The target was an N-terminal phage integrase SAM-like domain-containing protein from Streptomyces.

Target sequence: MAKRNPNGEGTIYRRKDGRSEGAGYVLMPDGTYKRRRVYGRTWEEARKKLTELLAKSDQGIPAADTTESLGTYLAYWLEHIVSHKVRPSTVYSYSKCVNAYIVPRLGKKKLARLSVKDVRLFLDRARQACQCCTQGRDAARPAGEHRCCAATPKRCCEHRLSPRMVQYLHAVLRNALQHAVREELVQV

Starting minibinder sequence: MSEETREMLAEYKEYMRELKEKVKAGTATFDEKDEGLIMAIILFLRGAVSKEKVFETRRIAFG

Backbone model:
């Protein structure tokens, strides 16, 4: 009787295009295990990639892959990558960019469904958004002291992010996404 | 491959052809170089290009 190997070696298949596909179950950031695939031009290449993927999972390191949401990936990136590689002030800055600006607008987008248009729209909205309104500052003022989006009649003070801050948001997003490229953990 | 991804791949290929010329001429802006890199990364996340293509894009754009 063939032995079941759910988290051990996984399986390798030949594709009809001649590439080899490896598949195995790995730990995900949400604590569940999911089947993930790797590919190689040869059986040996696919085996090596699969072995590395399974080894990280066995160490309790969750796979970052392209099937999860950007928000889930960014939380992983902040906690497990950034926190160990950069100065505390940079961790704080990246965390603010991610949690206050990127996740609210893009966080639910799946990584595999992210488009260039999504990024362009995010940046355009970031340039135009009044921070007094979007950060809840005016709404938090005492009644009668509202002077922007919570005022009656409604107004906009047009307190916008600086061009440098918008460029910084873009760079933080790019840095996080470049890390996904470097990890080569899974592709759909 | 999805239709959207095929269109993005075609757009990327045309963009990089033009960007290569701008880089050689010294007229490519930082934003234009960065756009090319973002396109490559997104295509990688969609499984349309390899990691090596992303690295190649970075070298073309930034050296």
């Amino acid at each position: 009787m063939a032995k079941r190997n759910p988290n051990g070696e996984g399986t390798i298949y030949r594709r009809k295009d001649g590439r080899s596909e490896g598949a195995g179950y790995v730990l995900m950031p949400d604590g569940t295990y999911k089947r993930r695939r790797v590919y190689g031009r040869t059986w040996e290449e696919a085996r090596k990639k699969l072995t590395e993927l399974l080894a990280k999972s066995d160490q309790g390191i969750p796979a970052a892959d392209t099937t999860e949401s950007l928000g889930t990936y960014l939380a992983y990136w902040l906690e497990h990558i950034v926190s160990h590689k950069v100065r505390p002030s940079t961790v704080y800055s990246y965390s603010k960019c991610v949690n206050a600006y990127i996740v609210p607008r893009l966080g639910k987008k799946k990584l595999a469904r992210l488009s260039v248009k999504d990024v362009r729209l995010f940046l355009d909205r970031a340039r135009q958004a009044c921070q007094c309104c979007t950060q809840g500052r005016d709404a938090a003022r005492p009644a009668g002291e509202h002077r922007c989006c919570a005022a009656t009649p409604k107004r906009c003070c047009e307190h916008r992010l600086s061009p440098r801050m918008v460029q910084y948001l873009h760079a933080v997003l790019r840095n996080a996404l470049q890390h996904a490229v470097r990890e080569e953990l899974v592709q759909v | 491959m999805s239709e959207e991804t095929r269109e993005m791949l075609a757009e990327y290929k045309e963009y990089m052809r033009e960007l290569k010329e701008k880089v050689k001429a010294g007229t490519a802006t930082f934003d234009e170089k960065d756009e090319g890199l973002i396109m490559a990364i997104i295509l990688f996340l969609r499984g349309a290009v390899s990691k090596e293509k992303v690295f190649e894009t970075r070298r073309i754009a930034f050296g």

All structures and effects described here were predicted computationally, and none was tested by experiment.

Were the binder to take on V54→Q, in helix 3, the predicted result would be a loss of binding. The valine had packed against the target's V181, and the glutamine gave that up for a hydrogen bond to the target's Q178. The binder's D34 also lost its hydrogen bond to target H170. A polar link was probably a poor exchange for the nonpolar contact, and the starting design remained the incumbent.

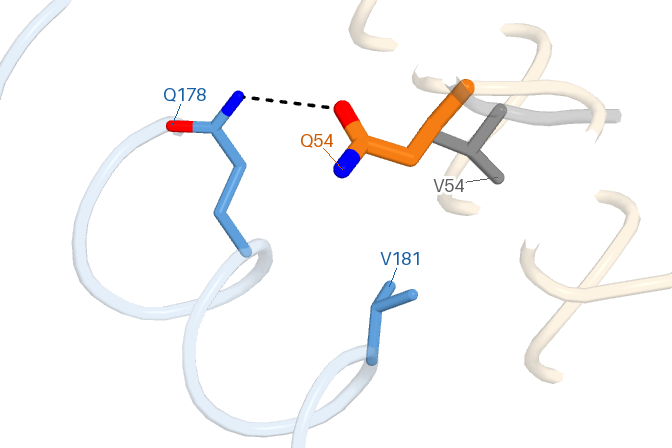
V54→Q beside target Q178 and V181, with the old side chain in gray, the new one in orange and target residues in blue. Dashes in these pictures mark polar contacts in a single prediction; the text follows the consensus of the predictions, so the two can differ.

The variant with E35→G, I41→V and R58→K, set against the incumbent, was a weaker predicted binder. In helix 2, glycine removed the salt bridge to target R120, while the shorter valine kept target L177 and V181 but no longer reached Q178. Position 58, in helix 3, only grazed target Q178 with either side chain. The lost contacts may have mattered, as may glycine's tendency to loosen a helix, but the step did not separate these effects.

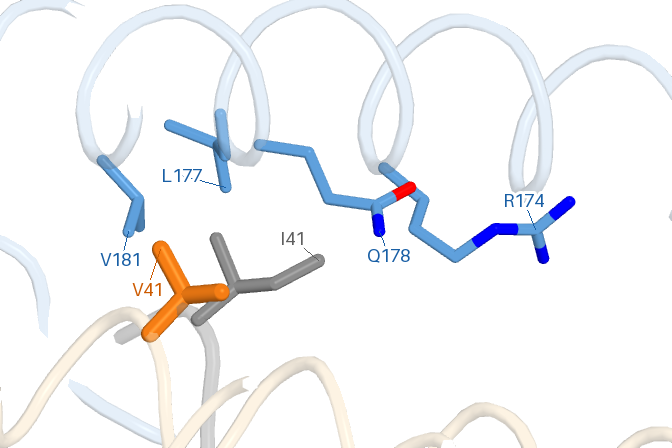
I41→V among target R174, L177, Q178 and V181.

When it came to T5→S, M39→Q and R58→K, modelled binding got worse. Position 5, in helix 1, had no lasting contact with the target in either form, and lysine 58 again only brushed target Q178. In helix 2, glutamine 39 lay against target V116, as the methionine had. An amide may have suited that nonpolar neighbor less well, but the contacts were essentially unchanged and did not explain the decline.

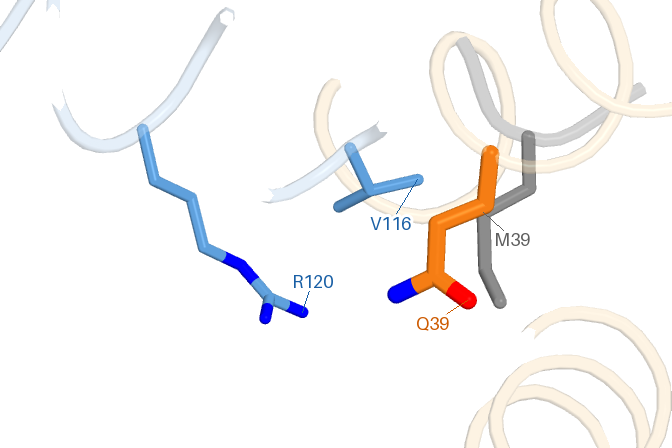
M39→Q near target V116 and R120.

Relative to the incumbent, S2→D, F44→Y and R46→Y made the predicted interaction far weaker. The variant could not be placed reliably on the target, so only the old contacts offered clues. The binder's S2 lay in a loop with no stable contact. In helix 2, F44 had rested on target V181, and R46 had hydrogen-bonded to the backbone of target R113 and L114. An added hydroxyl at a nonpolar contact and the loss of arginine's donors were both possible causes.

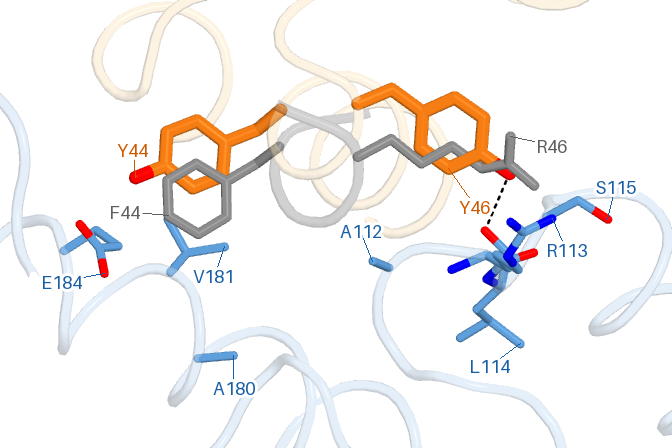
R46→Y and F44→Y with target A112, R113, L114, S115, A180, V181 and E184.

With A61→L, the expected result was essentially no change in binding. Neither side chain at this helix 3 position engaged the target consistently, so the extra nonpolar bulk apparently had nothing to work on. The starting design was still the incumbent.

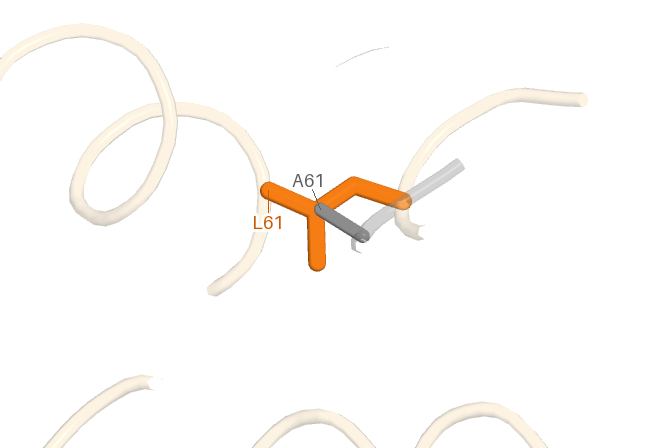
A61→L, with no target residue close enough to be drawn.

The R46→W variant, set against the incumbent, was a stronger predicted binder. The arginine had hydrogen-bonded to the backbone of target R113 and L114, while lying against the like-charged R113. Tryptophan kept the L114 bond and packed against target S115. Elsewhere, the binder's M8 shifted from target S115 to V116, and its D31 took over from D34 in hydrogen-bonding to target H170. Keeping a backbone bond while easing charge repulsion may have helped in this setting. This variant became the incumbent.

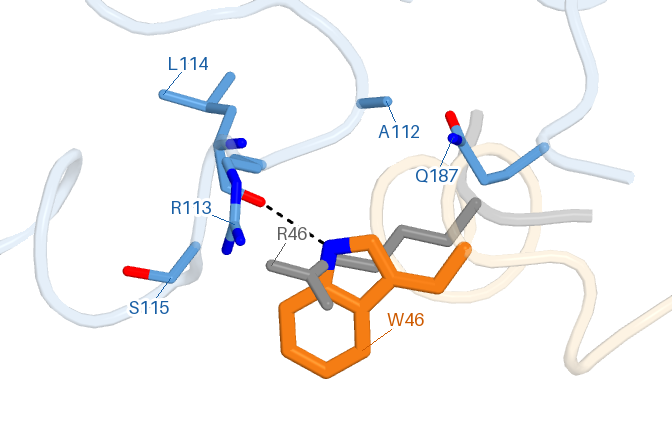
R46→W beside target A112, R113, L114, S115 and Q187.

As for D34→R, in helix 2, predicted binding got much worse. The aspartate had sat against target H170 and R174 and formed a salt bridge with the latter. No dependable model of the new complex emerged, but the likely explanation was that a long, positive side chain turned that attraction into repulsion.

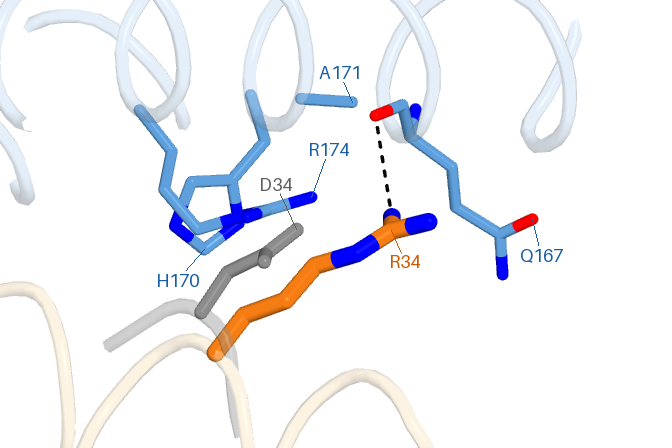
D34→R among target Q167, H170, A171 and R174.

Relative to the incumbent, E11→V, E35→Q and R58→V made the computed interaction much weaker. The binder's E11, in helix 1, and E35, in helix 2, had both formed salt bridges with target R120. Valine 11 made no sustained contact, and glutamine 35 only skimmed target V116, R120 and H170. Valine 58 escaped the like charge of target R182 but lost most of its contact with Q178, and the binder's D31 lost its hydrogen bond to target H170. Removing two negative charges from a basic patch was a plausible cause, though no single replacement could be blamed.

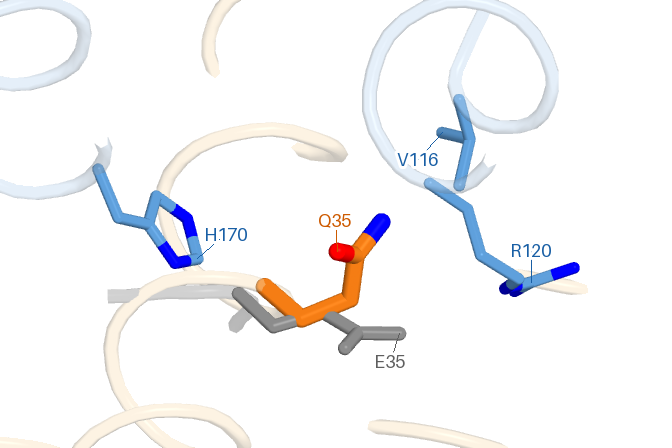
E35→Q near target V116, R120 and H170.

Were the incumbent to take on F30→E, L45→F and W46→R, all in helix 2, the predicted result would be an improvement in binding. Leucine 45 had packed against target L111 and made a backbone hydrogen bond with Q187. The phenylalanine lacked that bond but spanned target L111, L177 and A180. The restored arginine 46 again bonded to the backbone of target R113 and L114, while glutamate 30 loosened the contact with target Q167.

Elsewhere, the binder's M8, L37 and I38 gained contacts with target S115, Q178 and L173, respectively, and its F44 left target V186. Fuller coverage of the nonpolar patch by F45 was an attractive explanation, but it was never isolated. This variant became the incumbent, carrying E30 and F45 forward and showing that tryptophan 46 was not required.

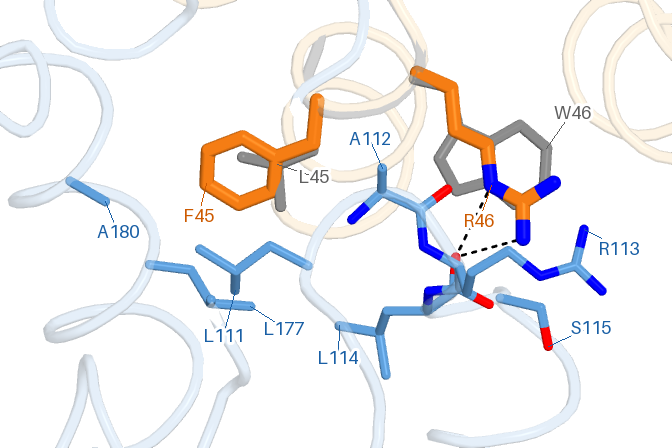
L45→F and W46→R with target L111, A112, R113, L114, S115, L177 and A180, the old binder being laid onto the new pose.

The variant with D31→K, E52→S and F62→W, set against the incumbent, was a roughly equivalent predicted binder. Lysine 31, in helix 2, gave up the hydrogen bond to target H170 and only brushed R127, Q167 and H170. In helix 3, position 52 still had no regular contact, and tryptophan 62 lay against target R174 as the phenylalanine had. The binder's D34 gained a hydrogen bond to target Q167, which may have offset the loss. The incumbent stayed.

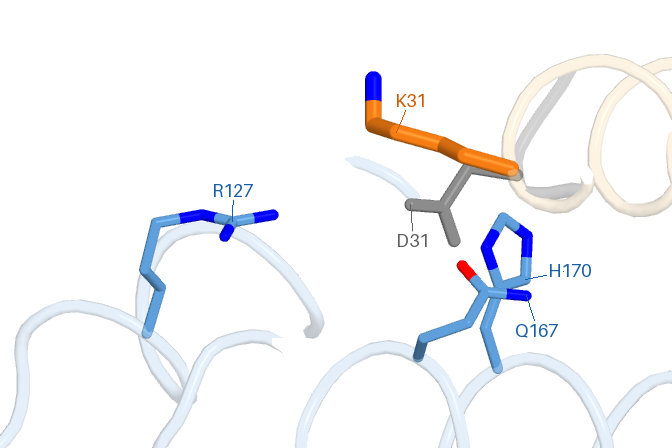
D31→K near target R127, Q167 and H170.

When it came to E30→W, modelled binding stayed about where it was. Both side chains made only glancing contact with target Q167. That such different residues performed alike suggested that position 30 contributed little, and that the earlier gain had owed more to the replacements at 45 and 46.

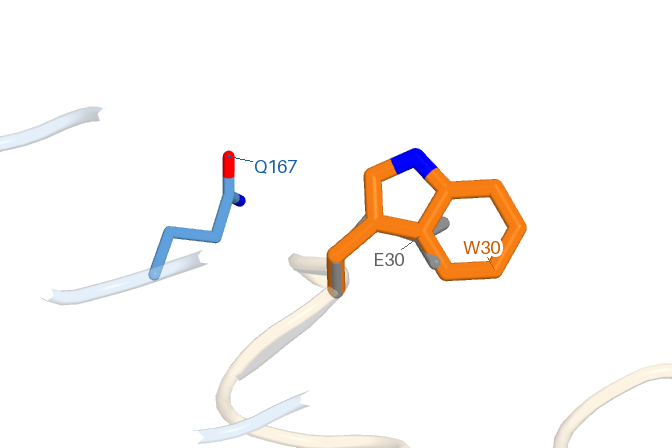
E30→W beside target Q167.

Relative to the incumbent, I38→D made the predicted interaction far weaker. This helix 2 isoleucine had nestled against target L173, R174 and L177, whereas the aspartate hydrogen-bonded to target H170 instead. The binder's M8 lost target S115 and V116, and its D31 lost the bond to H170, although its F44 regained target V186. Even beside an arginine, a short charged group was apparently no substitute for nonpolar packing.

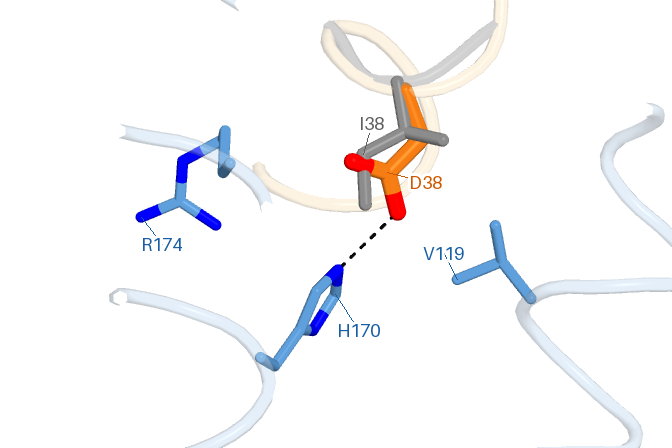
I38→D with target V119, H170 and R174, the old binder being laid onto the new pose.

With R58→S, the expected result was little or no change in binding. The arginine had sat near the like-charged target R182, and the serine removed that pairing and hydrogen-bonded to target Q178. These seemingly helpful changes brought no clear gain, suggesting a tolerant position, and the incumbent kept its arginine.

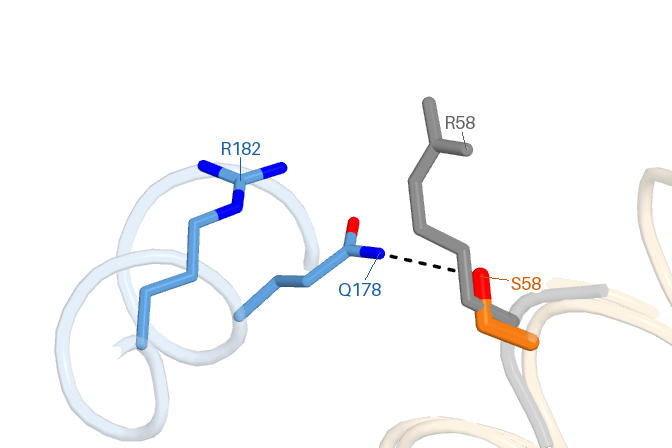
R58→S near target Q178 and R182.

The variant with I38→L, I41→F and F45→D, set against the incumbent, was a far weaker predicted binder. Its position on the target was too uncertain to read new contacts. The original residues lay along one face of helix 2 and all touched target L177, with I41 also covering Q178 and V181. Putting a charge against target L111, L177 and A180 probably hurt, but so might the altered shapes at 38 and 41.

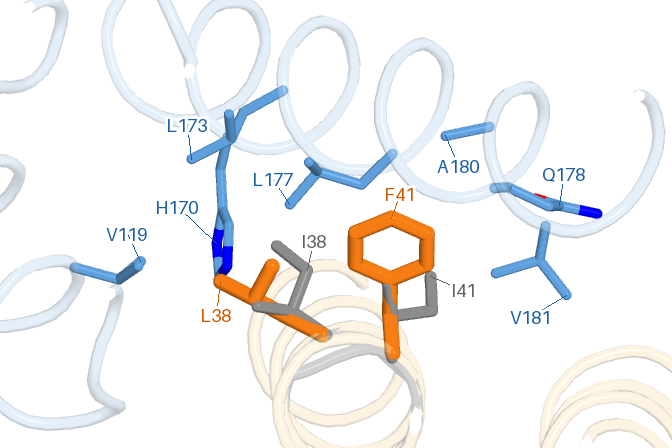
I38→L and I41→F with target V119, H170, L173, L177, Q178, A180 and V181, the variant being laid onto the earlier design's pose.

As for E11→D, E35→D and F55→Y, predicted binding stayed roughly level. Both salt bridges to target R120 disappeared: aspartate 11 made no lasting contact, and aspartate 35 turned to hydrogen-bond with and rest on target H170. Position 55, in helix 3, merely skirted target V181 and R182 in either form. The bridges themselves were therefore dispensable here, perhaps because the negative charges remained and one found a new partner. The incumbent was retained.

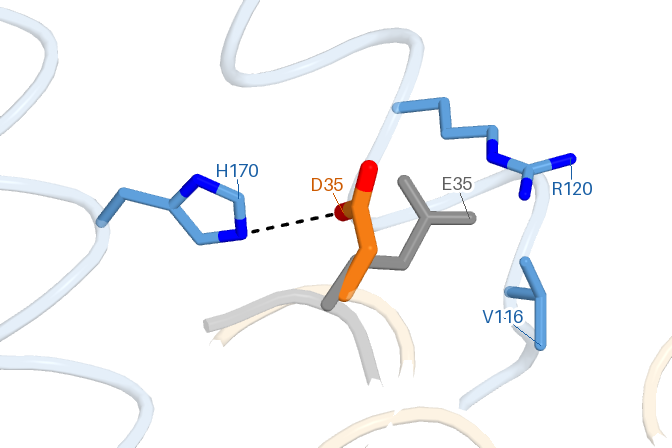
E35→D near target V116, R120 and H170.

Relative to the incumbent, I38→D, F45→E and K51→I made the computed interaction far weaker. No trustworthy binding arrangement was found. Two nonpolar contact residues had become acidic, and helix 3 had lost K51, which had packed against target V181 and E184, formed a salt bridge with E184 and made a backbone hydrogen bond with G60. Since I38→D alone had been very damaging, the cost of the other two replacements could not be judged.

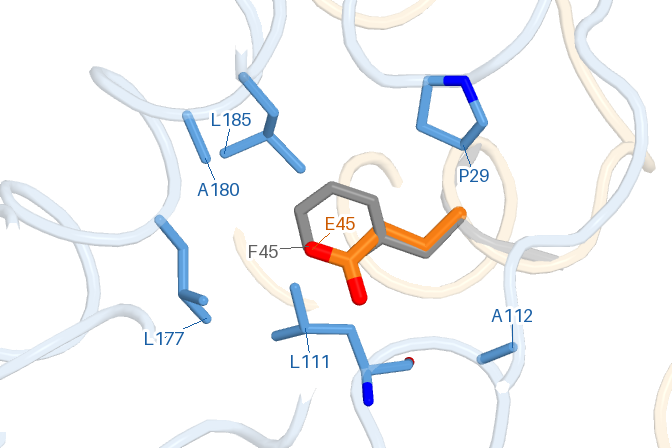
F45→E with target P29, L111, A112, L177, A180 and L185, the variant being laid onto the earlier design's pose.

The best design overall came from the ninth step and differed from the start only by F30→E and L45→F, position 46 having returned to arginine. It was predicted to bind far better than the starting design, with a confidently modelled interface.

Final minibinder sequence: MSEETREMLAEYKEYMRELKEKVKAGTATEDEKDEGLIMAIILFFRGAVSKEKVFETRRIAFG

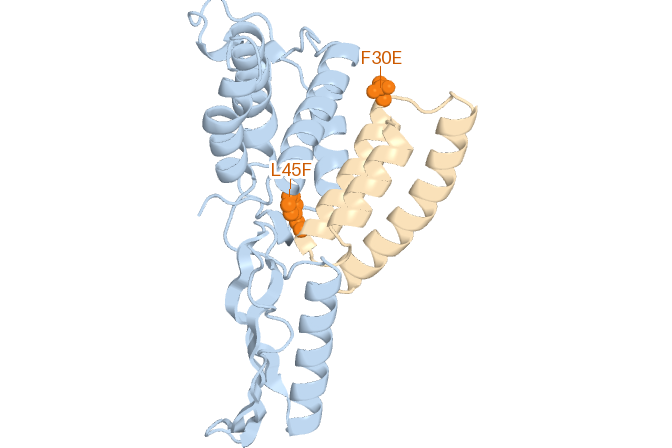
The whole final complex, with the target in pale blue, the binder in pale orange and the side chains that differ from the start as orange spheres.

Taken together, the predictions favored a nonpolar face on the binder's helix 2, with I38, I41 and F45 covering target L111, L173, L177, A180 and V181. The binder's M8, M39 and I42 sat around target V116, and its F44 and V54 met target V181. Single replacements supported nonpolar side chains at 38 and 54, while the case for phenylalanine at 45 rested on combined changes.

Around that core, the predictions favored an acid at binder position 34, facing target R174, and more tentatively acids at 11 and 35, near target R120 and H170. Position 46 worked with arginine or tryptophan, both able to hydrogen-bond to the backbone of target L114. K51 paired with target E184, though its value was never isolated. Binder positions 30, 58 and 61 each accepted a very different side chain with little effect. The changes to avoid, by these predictions, were a positive charge at 34, the loss of both acids at 11 and 35, and polar or charged residues in the nonpolar core, even when they offered a new hydrogen bond.